Nanobody substitutions against cytochrome c oxidase assembly factor 5

The starting design is a 115-residue nanobody that sits against helices and loops of cytochrome c oxidase assembly factor 5 from a flatworm.

Target sequence: MFDSKYRGICEDQKVELLLCLIKSDCCQKLRKIPRDCLKEENFPRECTIARHNFDRCRAEILDKRTRLRGKRFESD

Starting nanobody: QLQLVESGGGLVQAGGSMRLSCAASRNIIDYAMGWHRQAPGKQRELVAKIFAEIPTYADSVKGRFTISRDNTKNTVYLQMNSLKVEDTAVYYCAAEHLIIPSEYWGQGTQVTVSS

Predicted complex (target, then binder):
Amino acid sequence: MFDSKYRGICEDQKVELLLCLIKSDCCQKLRKIPRDCLKEENFPRECTIARHNFDRCRAEILDKRTRLRGKRFESD
Amino acid sequence: QLQLVESGGGLVQAGGSMRLSCAASRNIIDYAMGWHRQAPGKQRELVAKIFAEIPTYADSVKGRFTISRDNTKNTVYLQMNSLKVEDTAVYYCAAEHLIIPSEYWGQGTQVTVSS
Repeated sequence: MFDSKYRGICEDQKVELLLCLIKSDCCQKLRKIPRDCLKEENFPRECTIARHNFDRCRAEILDKRTRLRGKRFESD
Repeated sequence: QLQLVESGGGLVQAGGSMRLSCAASRNIIDYAMGWHRQAPGKQRELVAKIFAEIPTYADSVKGRFTISRDNTKNTVYLQMNSLKVEDTAVYYCAAEHLIIPSEYWGQGTQVTVSS
């Protein structure tokens, strides 16, 4: 588990999604990597909230990037 | 950008043991780490892969090879026991991101098993 000095953008949400997928039967019993478990036919339903949180964080970060720090209110 | 550097290869007698190392330039928690090999005139094949604590092995190496990782050193290992002449190949370290379709490869290390 990466827990040291710095985390990337949406890292907490990504880690939560990865941990949920890793604990699921898709990874544990079927031995599929998490990327394959994101496919609709393989997706573990218990990870729906974690997936939503990750997707929401990425959408939120994109909105913040278009604001730019010095010009935030201008692009709102 | 993830850079991978293999080490530990060389010449070994059949029946012997060897340990390969793969050092990553940064944290590997988000990656499935693996070893592939390519013998002369053959296609590259998966030898072993590990993501989290879940290892997977090719049938030809089950019981003889063990993959492991040390996240504090960003390093992946392949312990090879009971080596056979047919294990002779260039061994490549590979990293596949667990979510995003991206992968990285090392330059390879030669393993030669003599009878």

Residues are numbered sequentially along each chain, not by an antibody scheme. The binder's CDR2 loop lies against target I22, C27, Q28 and the stretch from R31 to P34. CDR3 meets target L18, P34 and L38 and makes hydrogen bonds and a salt bridge with R35, while CDR1 reaches target E11 and K14. All structures and changes in binding described here are computed, and none is measured.

Binder F51, in CDR2, rests against target C27, K32, I33 and P34. Does F51->L raise, lower or preserve binding? It is predicted to lower it, and the starting design remains the current lead. The mutant cannot be placed reliably on the target, so its contacts are unknown. Leucine is still hydrophobic, but it probably cannot cover this patch as a broad, flat ring does.

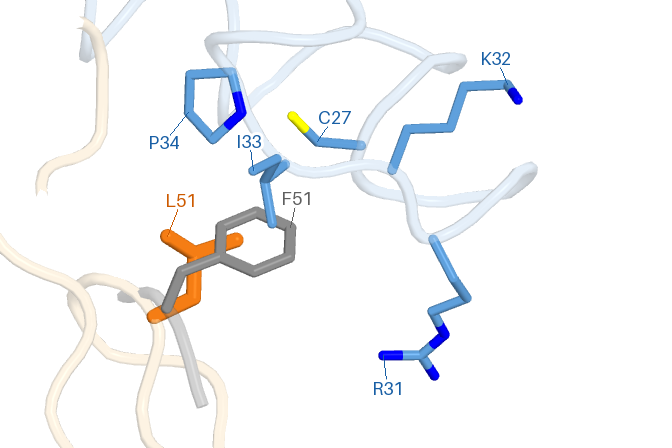
F51->L is shown with the old side chain in gray, the new one in orange and target C27, R31, K32, I33 and P34 in blue. Dashes in these pictures mark polar contacts in a single prediction; the description keeps to bonds found in a majority of the models.

Binder P101, in CDR3, only grazes target R35. Gain, loss or no change from P101->D? A predicted loss, so proline stays. An acid near an arginine might look attractive, but no dependable pose emerges and the contacts offer no explanation. Proline's rigidity may help shape the loop.

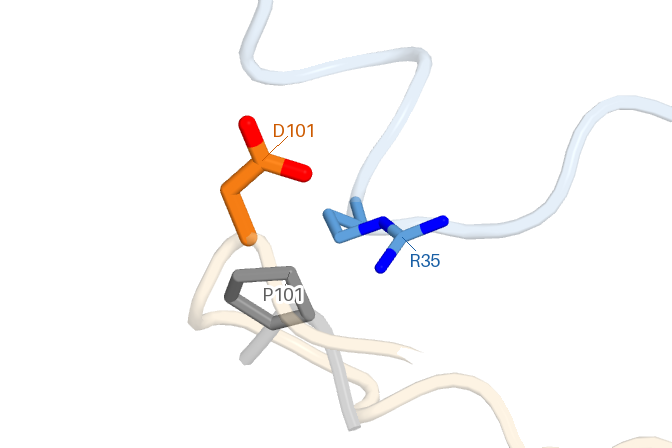
P101->D is shown beside target R35.

F51->A trims the binder's ring on target C27, K32, I33 and P34 to a methyl group. What verdict describes the predicted effect on binding? Decline. The mutant's placement is uncertain, and F51 is kept. As with leucine, the likely cost is lost surface against the target loop.

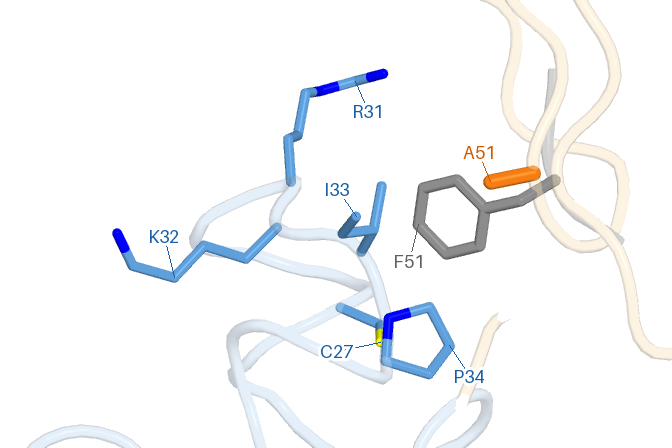
F51->A is shown with target C27 and R31 through P34.

Binder I99, in CDR3, touches target L18 and L38. Is the I99->L mutant worse at binding than the current lead? No, it is predicted to be better, and it becomes the current lead. L99 keeps both contacts and adds target K14, while binder F51 picks up target R31 and binder P101 settles against R35. Moving the side chain's branch one carbon outward may let the same bulk fit these helices better.

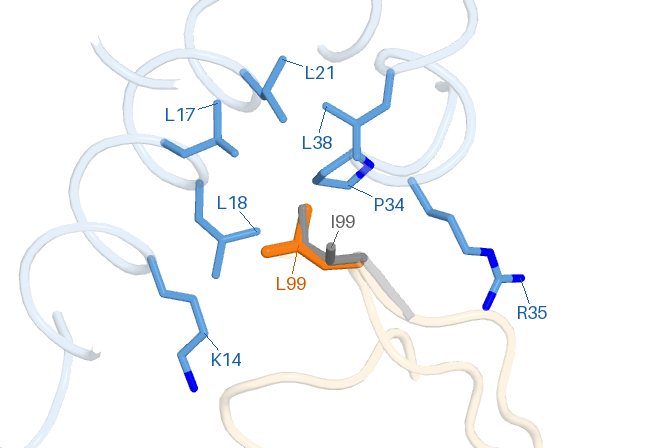
I99->L is shown among target K14, L17, L18, L21 and L38.

Binder L99 now lies against target K14, L18 and L38. Does L99->K reduce affinity? Yes, predicted affinity falls sharply, and leucine is retained. There is no trustworthy pose to inspect, but lysine would bring a positive charge between leucines and close to another lysine, which is probably costly.

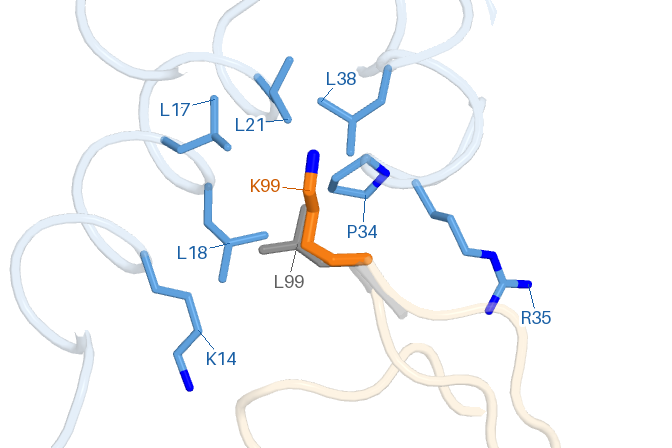
L99->K is laid onto the earlier design's pose, near target K14, L17, L18, L21 and L38.

Binder P55, in CDR2, makes a backbone hydrogen bond to target R31. Is P55->I likely to make the binder stickier? Yes, it is modelled as stickier, and the substitution joins the current lead. I55 itself only brushes R31 in this model, but its neighbour I54 regains the contacts with target C27 and Q28 seen in the starting design. The benefit may be indirect, with the removal of proline letting CDR2 settle differently.

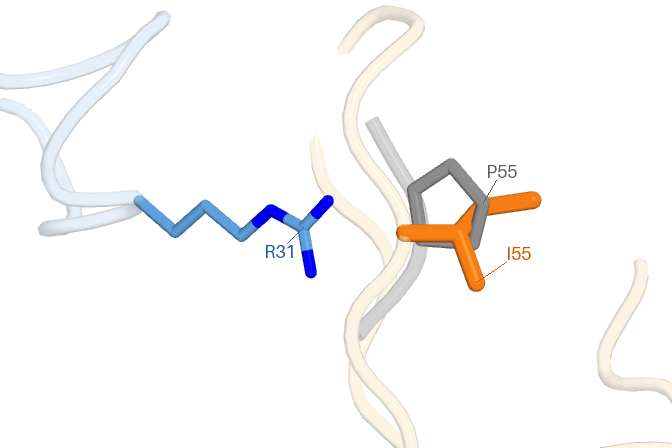
P55->I is shown next to target R31.

Binder I54 touches target C27, Q28 and R31. Binder E96 meets I33 and forms a salt bridge with R35, and binder L98 rests on L18 and P34 while bonding to R35 backbone to backbone. Does I54->M + E96->Q + L98->Q raise, lower or preserve binding? The prediction is that it lowers it, so none is kept. M54 trades target Q28 for K32 and I33, Q96 touches R35 without the salt bridge, and Q98 leaves L18. Binder F51 also shifts off target C27, R31 and K32 and onto I22. Disturbed hydrophobic packing is a plausible cause, though no single substitution can be blamed.

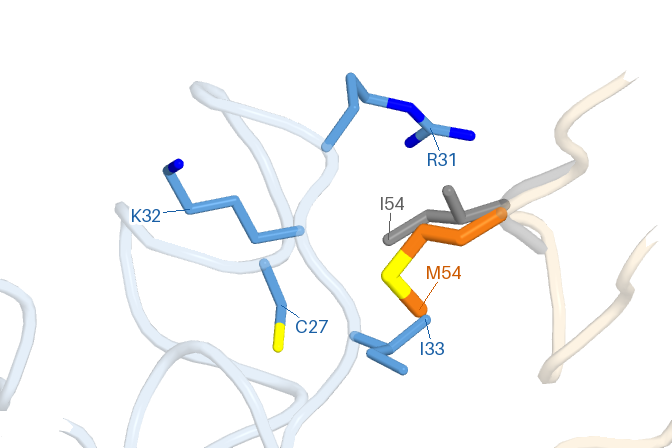
I54->M is shown with target C27, R31, K32 and I33, with the old binder laid onto the new pose.

In the binder's CDR1, R26 has no stable target contact, and D30 pairs with target K14 but lies near the like-charged E11. In CDR3, I100 makes a backbone hydrogen bond to target R35. Gain, loss or no change from R26->K + D30->Y + I100->F? A computed gain, and all three are carried forward. Y30 lies against target F2, K14 and L18 and hydrogen-bonds to E11. F100 keeps the backbone bond and reaches target F54, R58 and D76, while K26 has no lasting partner. Added aromatic surface and relief of charge repulsion could both contribute, and this mutant does not separate them.

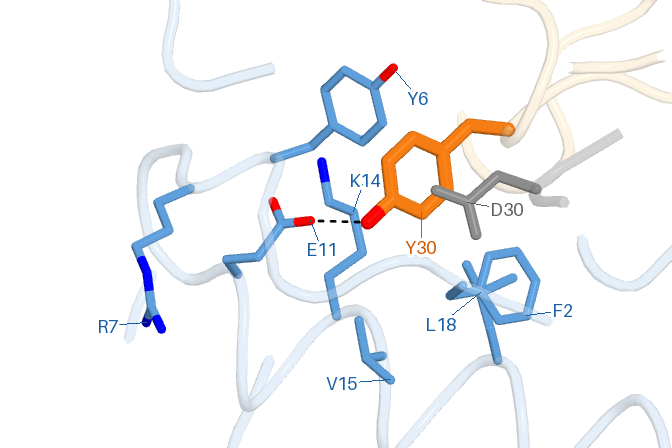
D30->Y is shown with target F2, Y6, E11, K14 and L18.

Binder I29 touches target F2 and D3, binder F51 covers C27 and R31 through P34, and binder E96 meets I33 and R35. What is the modelled effect of I29->V + F51->S + E96->D on binding? Decline, and a large one. The mutant has no reliable pose and is dropped. All three side chains shrink. Losing the ring fits the earlier results at position 51, but the other substitutions may add to the damage.

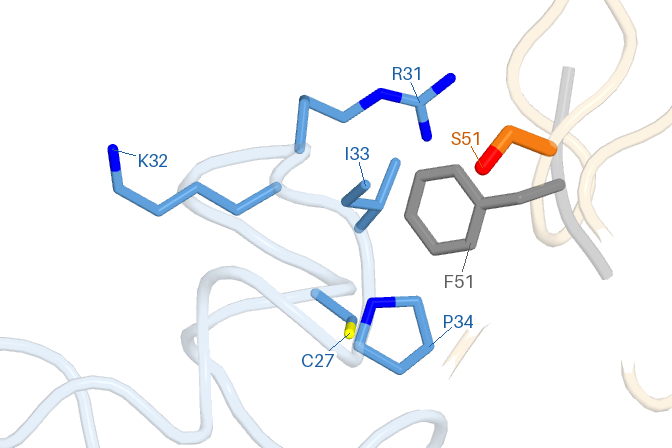
F51->S is shown against target C27 and R31 through P34.

Binder T56 skims target R31, and binder L99 now contacts K14, L18 and F54. Binder F100 lies on target F54, R58 and D76. Is T56->M + L99->I + F100->Y worse at binding than the current lead? No, it is predicted to be about equivalent, and the current lead stands. M56 leans on target R31 as binder F51 loses it, and I99 exchanges target K14 for L38. Y100 keeps target F54 and hydrogen-bonds to R58 but leaves D76. Since leucine earlier outperformed isoleucine at position 99, gains and losses may be cancelling.

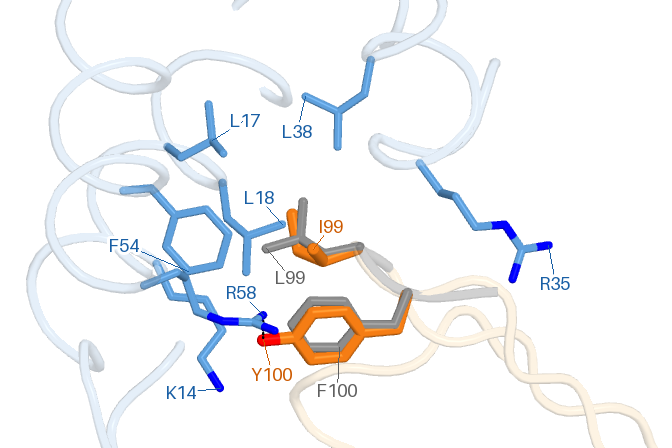
L99->I + F100->Y is shown with target K14, L18, R35, L38, F54 and R58.

F51->R puts a long, charged side chain where the binder's ring covers target C27 and R31 through P34. Does it reduce affinity? Yes, computed affinity drops steeply, and F51 stays. No convincing pose is found. Besides giving up the ring's fit, arginine may be repelled by target R31 and K32.

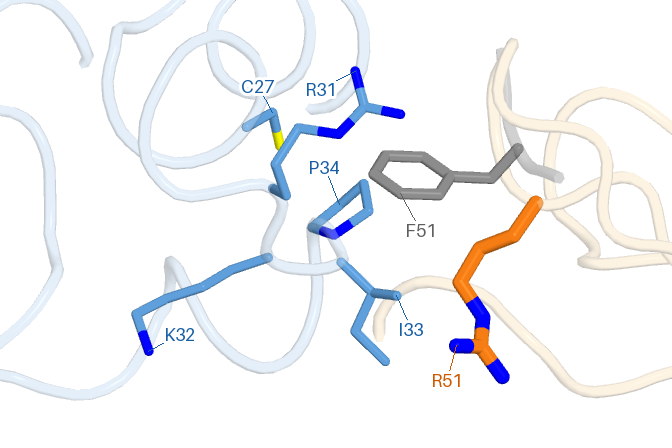
F51->R is shown with target C27, R31, K32, I33 and P34.

Binder Y30 contacts target F2, E11, K14 and L18, binder A52 touches M1 and I22, and binder S102 just reaches R35. Is Y30->D + A52->S + S102->T likely to make the binder stickier? No, it is expected to be less sticky and is not kept. D30 restores the salt bridge to target K14 but loses the tyrosine's other contacts. S52 touches only target I22, and T102 makes a backbone hydrogen bond to R35. The polar gains may fail to repay the lost ring, although the substitutions are not separated here.

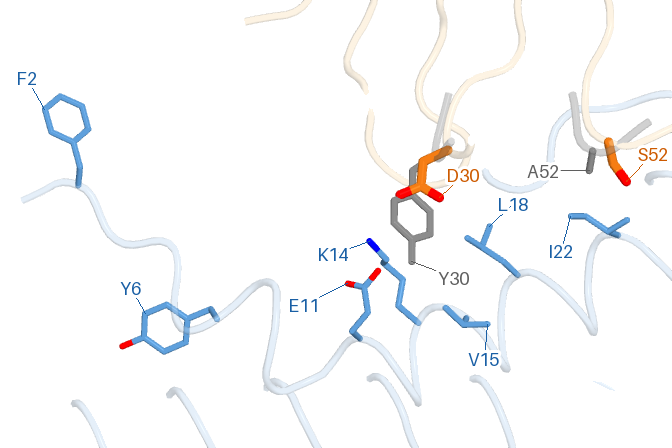
Y30->D + A52->S is shown with target F2, E11, K14, L18 and I22.

Y30->H puts a smaller ring in place of the binder tyrosine that rests on target F2, K14 and L18 and bonds to E11. Does it raise, lower or preserve binding? It lowers predicted binding, so tyrosine remains. H30 retains only the contact with target L18. A ring alone seems insufficient, and tyrosine's reach and hydroxyl probably let it serve both the nonpolar patch and the glutamate.

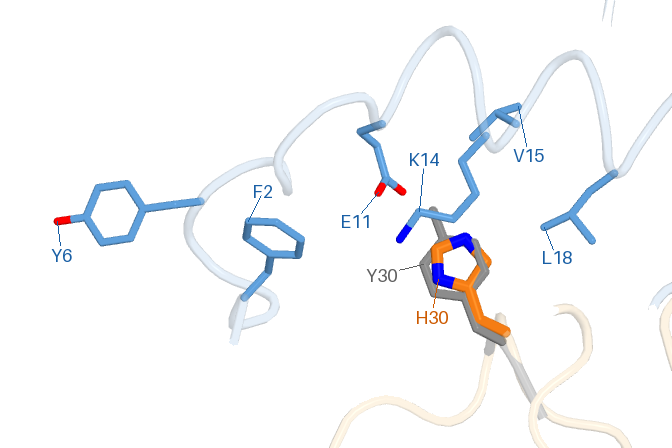
Y30->H is shown near target F2, Y6, E11, K14, V15 and L18.

Binder E96 touches target I33 and pairs its charge with R35. Gain, loss or no change from E96->W? Essentially no change is predicted, and E96 stays. W96 lies against target R35, while binder K49 takes up contact with I33. Aromatic rings often sit well against arginine, so the new packing may compensate for the salt bridge.

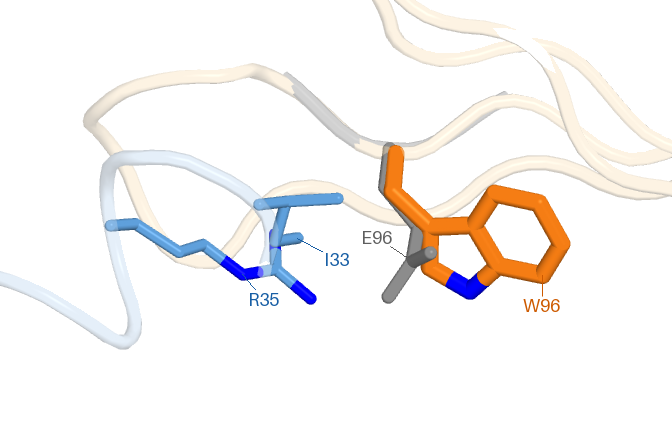
E96->W is shown beside target I33 and R35.

Binder E53, in CDR2, makes only glancing contact with target M1. What is the expected effect of E53->H on binding? Negligible, and the current lead is unchanged. H53 touches M1 just as lightly, suggesting that this side chain contributes little at the edge of the interface.

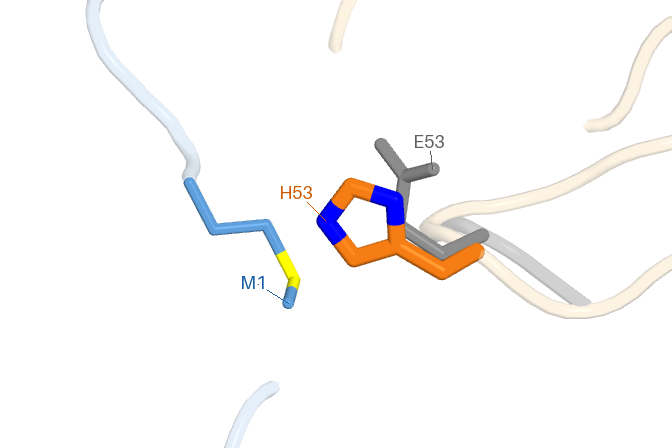
E53->H is shown near target M1.

Binder K26 has no steady partner, binder Y30 engages target F2, E11, K14 and L18, and binder A52 meets M1 and I22. Is K26->R + Y30->D + A52->S worse at binding than the current lead? Yes, it is computed to be worse and is set aside. R26 also lacks a partner, and S52 keeps only target I22. D30 pairs with target K14 but again sits close to E11. Lost packing and charge repulsion at position 30 are plausible causes, though three residues change together.

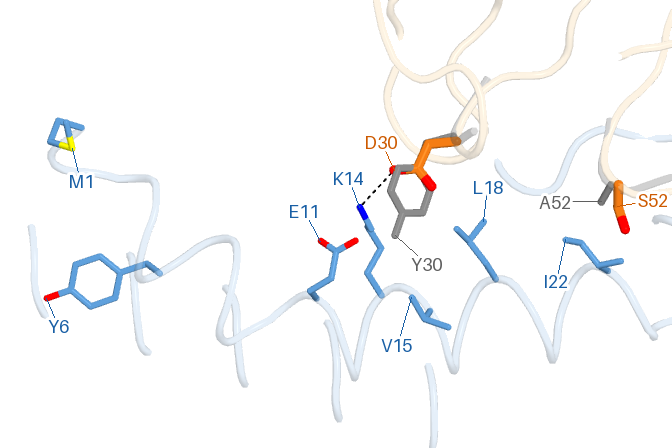
Y30->D + A52->S is shown with target M1, E11, K14, L18 and I22.

Binder F51 spans target C27 and R31 through P34, binder I54 meets C27, Q28 and R31, and binder L98 contacts F2, L18, P34 and R35. Does F51->V + I54->H + L98->M reduce affinity? Yes, modelled affinity falls a long way, and none is retained. V51 reaches only target I33. H54 hydrogen-bonds to target Q28 but leaves C27, and M98 trades target F2 for I33. Binder F100 also loses its bond to target R35 and its contact with R58. Reduced coverage at position 51 fits the other mutants there, but the disruption may have several sources.

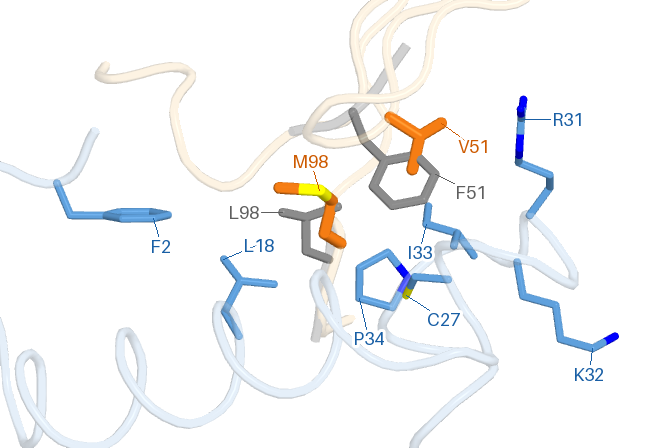
F51->V + L98->M is shown with target F2, L18, C27 and R31 through P34.

Binder A52 sits against target M1 and I22. Is A52->S alone likely to make the binder stickier? No, predicted binding is about the same, and alanine stays. S52 keeps I22 and loses M1, apparently at little cost. This points to Y30->D as the likelier cause of the decline in the two mutants that carry both substitutions.

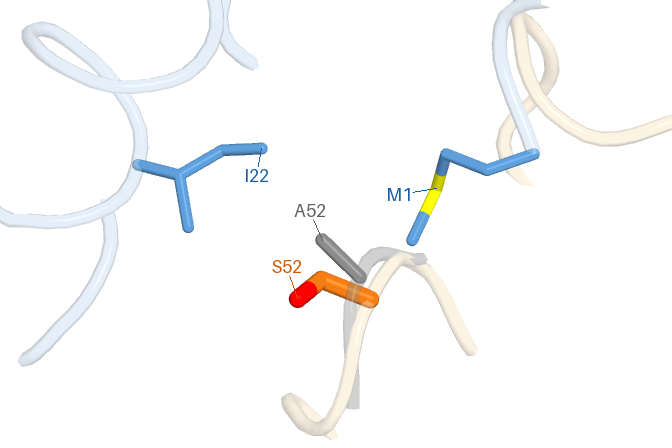
A52->S is shown with target M1 and I22.

The best design overall carries R26->K + D30->Y + P55->I + I99->L + I100->F. It is predicted to bind far better than the starting design, and its interface is modelled with confidence.

Best design: QLQLVESGGGLVQAGGSMRLSCAASKNIIYYAMGWHRQAPGKQRELVAKIFAEIITYADSVKGRFTISRDNTKNTVYLQMNSLKVEDTAVYYCAAEHLLFPSEYWGQGTQVTVSS

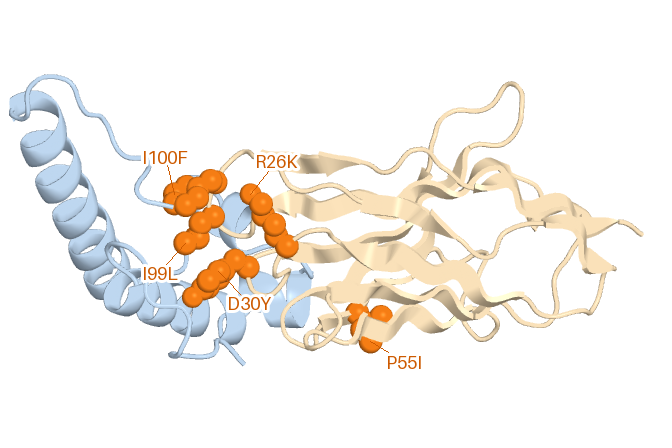
The whole final complex is shown with the target in pale blue, the binder in pale orange and the side chains that differ from the start as orange spheres.

What does this target want from a binder? The predictions favor hydrophobic and aromatic contact across all three loops. In CDR2, they favor phenylalanine at 51 over target C27 and R31 through P34, since every mutant replacing it fares worse. Isoleucine is preferred to proline at 55, and its backbone bonds to target R31 in the final model. In CDR1, tyrosine at 30 joins packing on target F2, K14 and L18 with a hydrogen bond to E11. In CDR3, leucine at 99 suits the surface around target L18, while the loop's backbone holds R35. Binder I54, L98 and an aromatic residue at 100 add further packing, though none is tested alone.

The predictions tolerate serine at binder position 52, histidine at 53 and tryptophan at 96. They argue against smaller side chains at 30 or 51, aspartate in place of P101 and, most strongly, a positive charge at 51 or 99, where the favored nonpolar side chains lie beside the target's own lysines and arginines.